Ranking antibody variants against a DUF2188 protein

The target was a DUF2188 domain-containing protein from Hyphomicrobiales: MATIERALNAHSLYWVKDEKGDRIGIVWGLDGHWRWTVGQADSREADSFEAAKAAVEAMLGERVRVRPRGARAAA

The starting antibody Fv, with its heavy (HC) and light (LC) chains each numbered sequentially, was: VH: QVQLVQSGAEVKKPGASVKVSCKAFGYTFTGYYIHWVRQAPGQGLEWVGWISPKNGETNYAQKFQGRVTMTRDTSISTAYMELSRLRSDDTAVYYCARQRKTQSGRDIWGQGTMVTVSS VL: DIQMTQSPSSVSASVGDRVTIACRASESIFELLNWYQQRPGKAPQLLIYAASNLASGVPSRFSGSGSGTDFTLTINSLQPEDFATYYCQQDLLEPYTFGGGTKLEIK

The two are predicted to dock like this:
């Protein structure tokens, strides 16, 4: 099962990982919105984290699990 | 009105320590990460690390691990960077810079603090 | 660590010229690339974030493009205040490495 996991070394960035744990994309916050990509360097906009997750699921054709790690404080 | 103001220039001998301060004005200090970046004379920019003023969490570039300590005092909106066991190749201007709310750059920079390490 | 390579290391140009500066990452950084301007004796200033977004107050003659590993900064119709050193910085993974800089000099 693919996952979305918060990056430990970044602000408001999540890795999209495949079932092997390989990084295949990102979801990140930008200017009050969210950006996402899987398999491509160019990102697409989403209105929320949940919308970005749904778009990733649609691209992969499967449900993805968000790994709960403590959110990094804004600062 | 938003600005970061750093402490004055320092001259140190090898083996000493230096502590540079970075005071924030005009914004909510705890809302933004503070990064430290240095620049040796005539050279490019080198990332040192960041601190979260909210909870004190830090992350350092590996080459500084064990020699750098970043702290903050939220009561006076001030971040600090201390570098120990100084050597001549630590001679540089040290900048503090505010991280934007997102992963999108450092939008406010301090004026820089020259640290000179010489025998 | 992600290495950032800028080219050229310096360029000589005249007021009114168009200049393009390149930045290449050693691995894909998606769109997480920033550009900074540093005038002599001054702190860096953010110009472009997330590859193509102008920072607040930056003139429209500056533009950025690219994704993945290859990025460009373009300055249209150079002004006297644009003679400075320009740095790219990847913003994907720590350490957030910078390119070596491109010095833009008056001809």
């Amino acid at each position: 099962m693919a996952t979305i996991e918060r990056a430990l070394n970044a602000h408001s960035l999540y890795w999209v990982k495949d079932e092997k744990g390989d990084r295949i994309g990102i979801v990140w916050g930008l200017d009050g919105h969210w950006r996402w990509t899987v398999g491509q360097a160019d990102s697409r906009e989403a209105d929320s984290f949940e919308a970005a997750k749904a778009a990733v699921e649609a691209m992969l054709g499967e449900r993805v699990r968000v790994r709960p790690r403590g959110a990094r404080a804004a600062a | 009105q938003v600005q970061l103001v750093q402490s004055g220039a320092e001259v140190k001998k090898p083996g000493a320590s230096v502590k540079v301060s970075c005071k924030a004005f005009g914004y909510t200090f705890t809302g933004y990460y503070i990064h430290w970046v240095r620049q040796a004379p005539g050279q490019g920019l080198e990332w040192v690390g960041w601190i979260s003023p909210k909870n004190g969490e830090t992350n350092y570039a590996q080459k500084f691990q064990g020699r750098v300590t970043m702290t903050r005092d939220t009561s006076i909106s001030t971040a600090y960077m201390e570098l120990s066991r100084l050597r001549s190749d630590d001679t540089a201007v040290y900048y503090c810079a505010r991280q934007r709310k997102t992963q999108s750059g450092r939008d406010i920079w301090g004026q820089g603090t020259m640290v000179t390490v010489s025998s | 660590d992600i290495q950032m390579t800028q080219s050229p290391s310096s360029v000589s140009a005249s007021v009114g010229d168009r200049v393009t500066i390149a930045c290449r990452a050693s691995e894909s950084i998606f769109e997480l690339l920033n550009w900074y301007q540093q005038r002599p004796g001054k702190a860096p200033q953010l110009l472009i974030y997330a590859a193509s977004n102008l920072a607040s107050g930056v003139p429209s003659r500056f533009s950025g493009s690219g994704s993945g590993t290859d990025f460009t900064l373009t300055i249209n119709s150079l002004q006297p205040e644009d003679f400075a050193t320009y740095y790219c910085q990847q913003d994907l993974l720590e350490p957030y490495t910078f390119g070596g800089g491109t010095k833009l000099e008056i001809k």

All structures and binding effects described here were computed, not measured.

With the change HC G31I, the antibody was predicted to engage the target less well than the starting design, which served as the template. Neither glycine nor isoleucine held a steady target contact from this CDR-H1 position. The pose shifted and LC Leu32 came against target Ile26, so the penalty may have been indirect. The change was dropped.

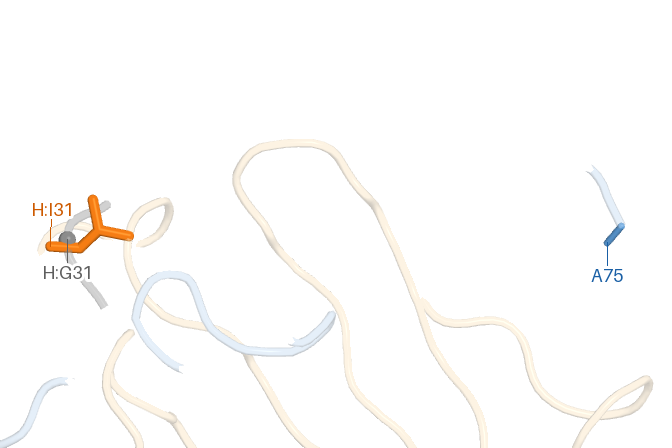
HC G31I is shown near target Ala75, with the old side chain in gray, the new one in orange and the target in blue. Here and below, any dashes link polar atoms that lie close in one sampled model; the text counts only contacts that most of the models share.

Mutant HC G31R behaved as a compromised binder in the predictions. Arginine found no steady partner either, so the contacts did not explain the result, and the template kept its glycine.

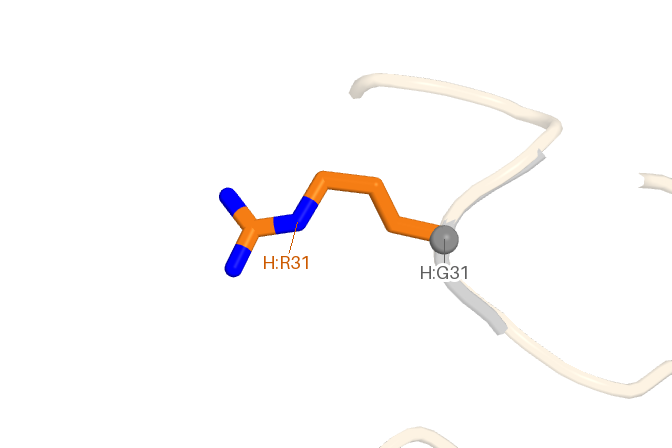
HC G31R is shown with the old binder laid onto the new pose and no target residue close enough to draw.

Next came LC L93E, which was predicted to help binding. Leucine at this CDR-L3 position had rested against target Trp15, whereas glutamate formed a salt bridge with target Arg23. A negative charge within reach of that arginine was apparently worth more than the leucine's hydrophobic contact. This mutant became the template.

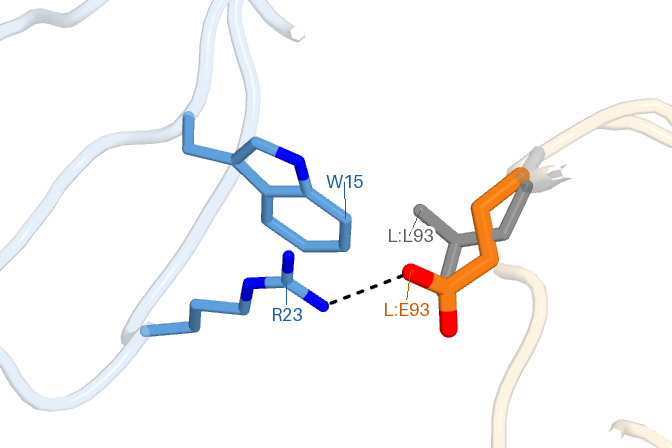
LC L93E is shown with target Trp15 and Arg23.

Mutant LC F30M was classed as sharply lowering predicted affinity and was set aside. In CDR-L1, phenylalanine had lain against target Trp15, Gly25, Ile26, Thr37 and Ala41. The methionine mutant could not be placed reliably on the target, so its contacts were unknown. A flat, rigid ring plausibly suited this largely nonpolar patch better than a flexible chain did.

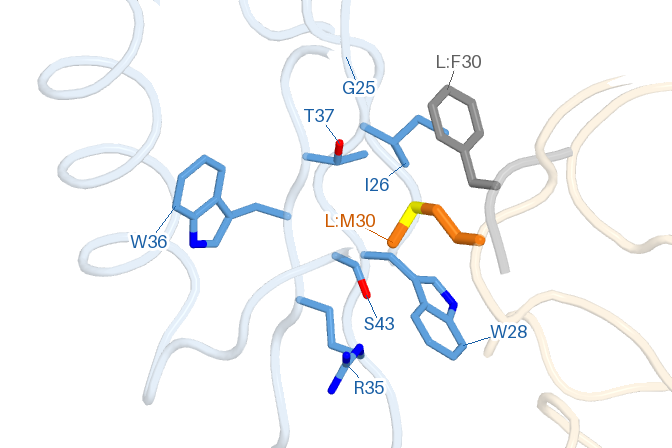
LC F30M is shown with nearby target residues, including Gly25, Ile26, Trp28 and Thr37.

When the template took on LC Y49F, its modelled engagement was impaired. This framework tyrosine had touched target Leu30 and Asp31 and formed a hydrogen bond with the aspartate. Phenylalanine kept the packing but had no hydroxyl for the bond. Elsewhere, LC Phe30 and Ser67 lost their packing against target Ala41, as did LC Glu31 against target Asp42. The hydroxyl may have helped seat the light chain, and tyrosine stayed.

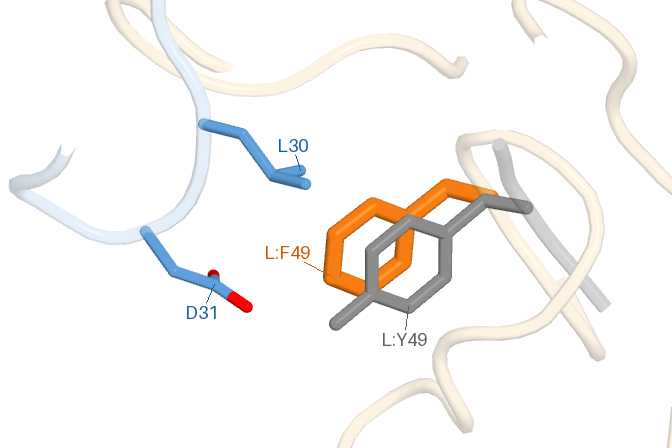
LC Y49F is shown with target Leu30 and Asp31.

Mutant LC S28G came out as a weaker predicted binder and was not kept. The CDR-L1 serine had only grazed target Ala41, and glycine only grazed target Gln40. HC Gln103 gained a contact with target Ala10, but the light chain again lost packing against target Ala41 and Asp42. Glycine allows more backbone freedom, which may have loosened the loop carrying LC Phe30 and Glu31.

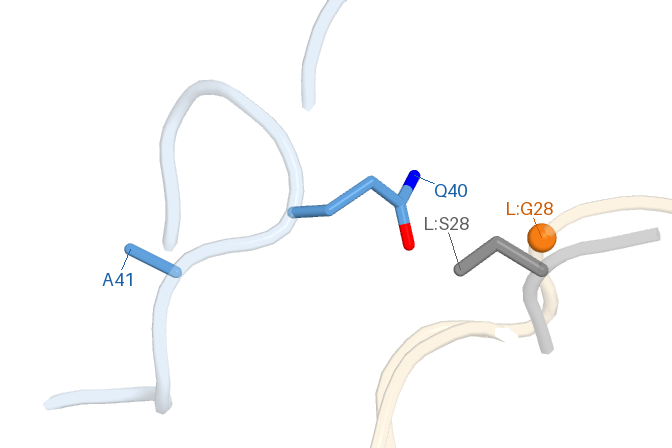
LC S28G is shown with target Gln40 and Ala41.

The next change was LC F30W, and it hurt predicted binding badly. Tryptophan still met target Gly25, Ile26 and Thr37, but lacked phenylalanine's contacts with Trp15 and Ala41. Taken with the methionine result, this suggested that the patch needed a particular size and shape, and that being hydrophobic or even aromatic was not enough. Phenylalanine remained.

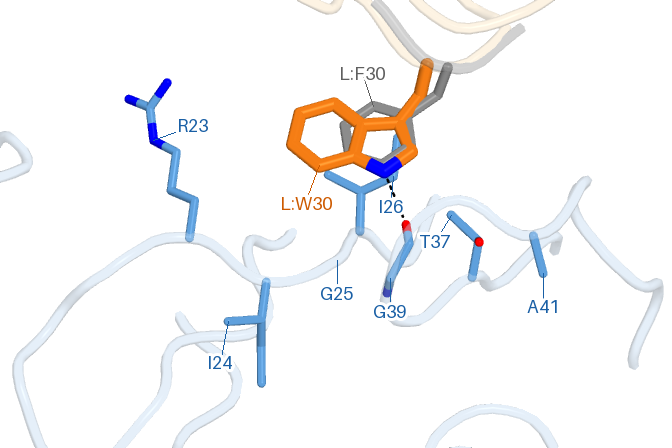
LC F30W is shown with nearby target residues, including Gly25, Ile26, Thr37 and Ala41.

HC G31I, now made on the template carrying LC L93E, was rated as roughly preserving predicted affinity. Once more, neither residue had a lasting contact with the target. The contacts did not reveal why the same change had been costly on the earlier template. With no gain, it was not carried forward.

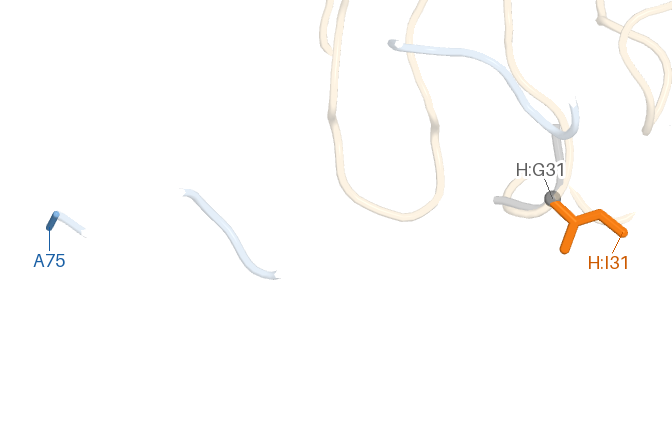
HC G31I is shown near target Ala75.

With LC E31S, engagement was expected to be severely impaired. The CDR-L1 glutamate had sat near the like charge of target Asp42, yet it packed against Asp42 and Ser43 and hydrogen-bonded to both the backbone and the side chain of Ser43. The shorter serine merely brushed target Trp28 and Ser43. LC Phe30 and Ser67 also lost target Ala41, although LC Tyr96 gained a hydrogen bond to target Asn9. Glutamate's reach and hydrogen bonds seemed to outweigh any repulsion, and it was retained.

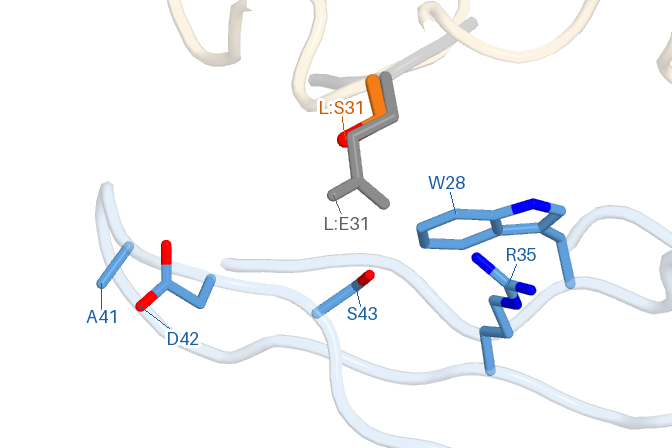
LC E31S is shown with target Trp28, Arg35, Ala41, Asp42 and Ser43.

Mutant HC Y33D behaved as an improved binder in the modelling. In the template, this CDR-H1 tyrosine had made only glancing contact with target Asn9. Aspartate settled against target His11 and formed a hydrogen bond with it. A short carboxylate is a good partner for a histidine ring, which probably explained the advantage of the smaller residue. The change joined LC L93E in the template.

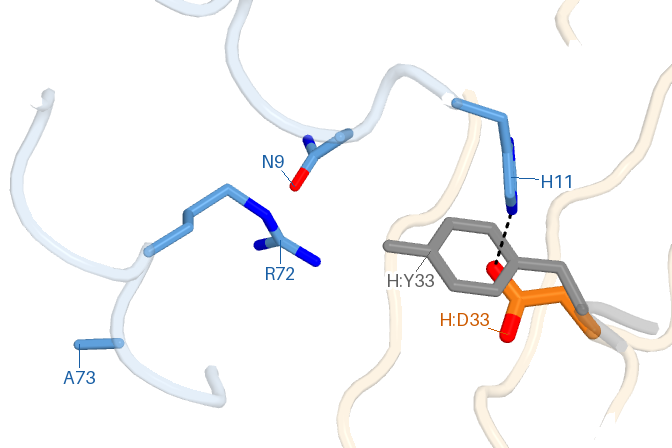
HC Y33D is shown with target Asn9, His11, Arg72 and Ala73.

Then came HC R100Y, which greatly hurt computed binding. The CDR-H3 arginine had formed a salt bridge with target Asp31, while tyrosine made no stable contact. Packing was also lost between LC Phe30 and target Ala41, and between LC Glu31 and target Asp42. The charge pair appeared to be an anchor that a neutral ring could not replace, and arginine stayed.

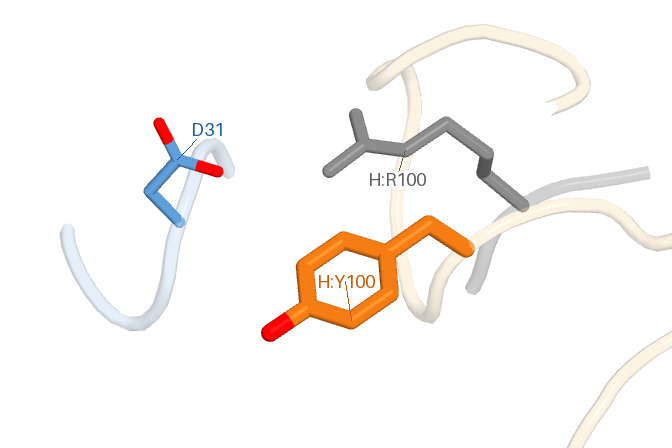
HC R100Y is shown with target Asp31.

Mutant LC E31R was classed as strongly lowering predicted affinity. A positive charge might have seemed a natural match for target Asp42, but arginine instead lay against target Trp28, close to the like charge of target Arg35. Glutamate's hydrogen bonds to target Ser43 were gone, as was the packing of LC Phe30 and Ser67 against target Ala41. The serine mutant had shared these losses, which pointed to the grip on this target loop as the likely common cause. The template was unchanged.

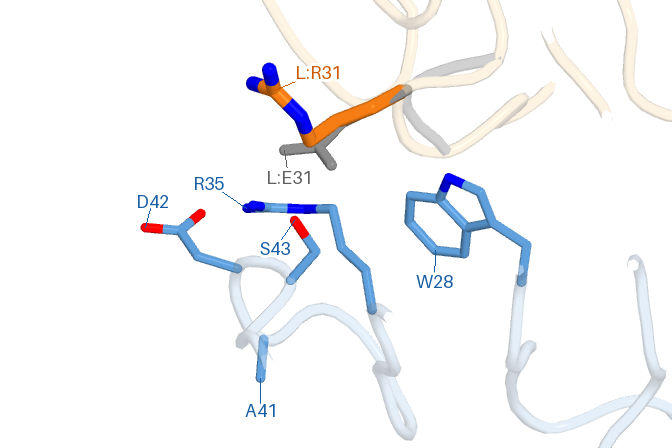
LC E31R is shown with target Trp28, Arg35, Ala41, Asp42 and Ser43.

When the template took on HC E57R, its predicted engagement was enhanced. Glutamate in CDR-H2 had scarcely reached target Asn9 and Arg72, whereas arginine formed a hydrogen bond with the backbone of target Ala71. Its length and its ability to donate to a backbone carbonyl probably mattered more than the positive charge of target Arg72 nearby. This mutant became the template, carrying LC L93E and HC Y33D with it.

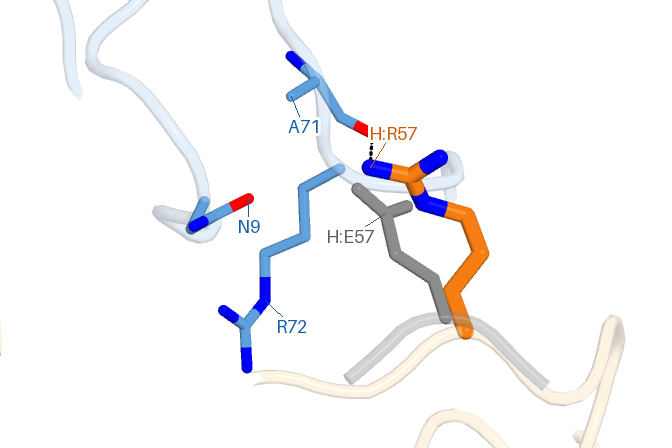
HC E57R is shown with target Asn9, Ala71 and Arg72.

Mutant LC Y96V behaved in the predictions as a binder about equivalent to the template. The CDR-L3 tyrosine had lightly touched target Asn9, Ala10 and Arg72. Valine had no persistent contact, and HC Asp33 lost its packing against target His11. The large ring seemed to contribute little, but removing it brought no benefit, so tyrosine was kept.

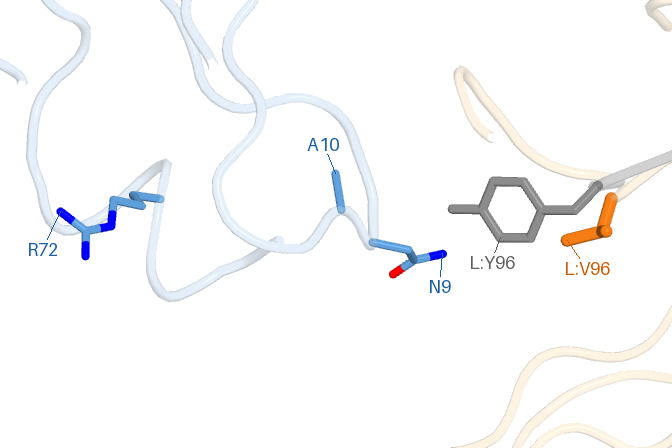
LC Y96V is shown with target Asn9, Ala10 and Arg72.

Next was HC T102H, which was predicted to hurt binding. Threonine in CDR-H3 had rested on target Gly29. Histidine kept that contact and added packing and a hydrogen bond with target Ser12. However, neighbouring HC Gln103 lost its contact with target Ala10 and its backbone-to-backbone hydrogen bond with target His11. LC Ser67 traded packing for a hydrogen bond at target Asp42, whose charge now lay close to that of LC Glu31. The bulkier ring may have gained its own contacts at its neighbour's expense, and the change was dropped.

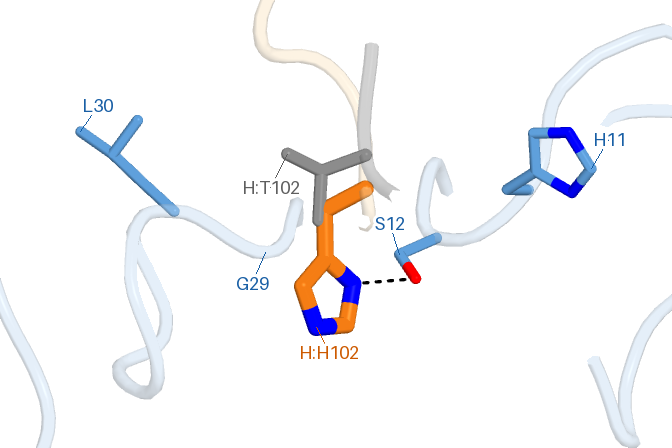
HC T102H is shown with target His11, Ser12, Gly29 and Leu30.

The best design overall combined LC L93E, HC Y33D and HC E57R, and was predicted to bind far better than the start, with a confidently modelled interface. Its sequence was: VH: QVQLVQSGAEVKKPGASVKVSCKAFGYTFTGYDIHWVRQAPGQGLEWVGWISPKNGRTNYAQKFQGRVTMTRDTSISTAYMELSRLRSDDTAVYYCARQRKTQSGRDIWGQGTMVTVSS VL: DIQMTQSPSSVSASVGDRVTIACRASESIFELLNWYQQRPGKAPQLLIYAASNLASGVPSRFSGSGSGTDFTLTINSLQPEDFATYYCQQDLEEPYTFGGGTKLEIK

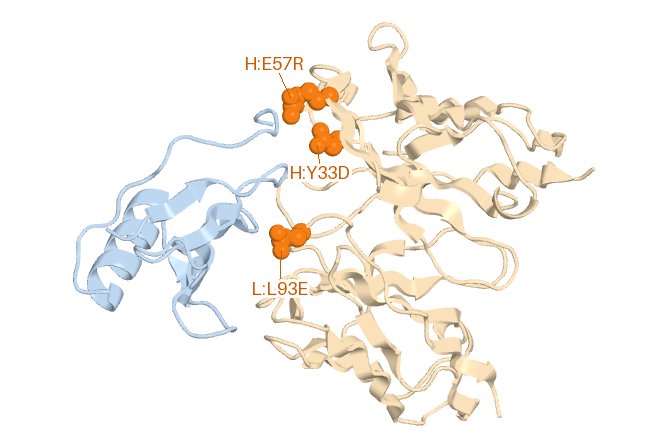
The final complex is shown with the target in pale blue, the binder in pale orange and the side chains that differ from the start as orange spheres.

On the light chain, the predictions favored phenylalanine at position 30, fitted against the target strands around Trp15, Ile26 and Thr37. They also favored glutamate at LC 31 to hydrogen-bond with target Ser43, tyrosine at LC 49 to offer a hydroxyl to target Asp31, and glutamate at LC 93 to pair with target Arg23. In the final model, LC Leu32, Ala50 and Leu92 added nonpolar packing and LC Glu94 paired with target Arg72, though these positions were never varied.

On the heavy chain, the predictions favored arginine at position 100 for target Asp31 and a long hydrogen-bond donor, arginine, at 57 for the backbone of target Ala71. At HC 33 they favored aspartate, which engaged target His11 and, in the final model, Arg72 as well. Compact threonine at HC 102 appeared to leave HC Gln103 free to hold the target loop around His11.

The predictions argued against a larger or more flexible side chain at LC 30, serine or arginine at LC 31, and the loss of either polar contact with target Asp31. They also disfavored glycine at LC 28 and histidine at HC 102, and showed no benefit from bulk at HC 31. Overall, they favored a close fit on the target's nonpolar patch, together with polar side chains that reached a specific partner, which nearby charge alone did not reliably foretell.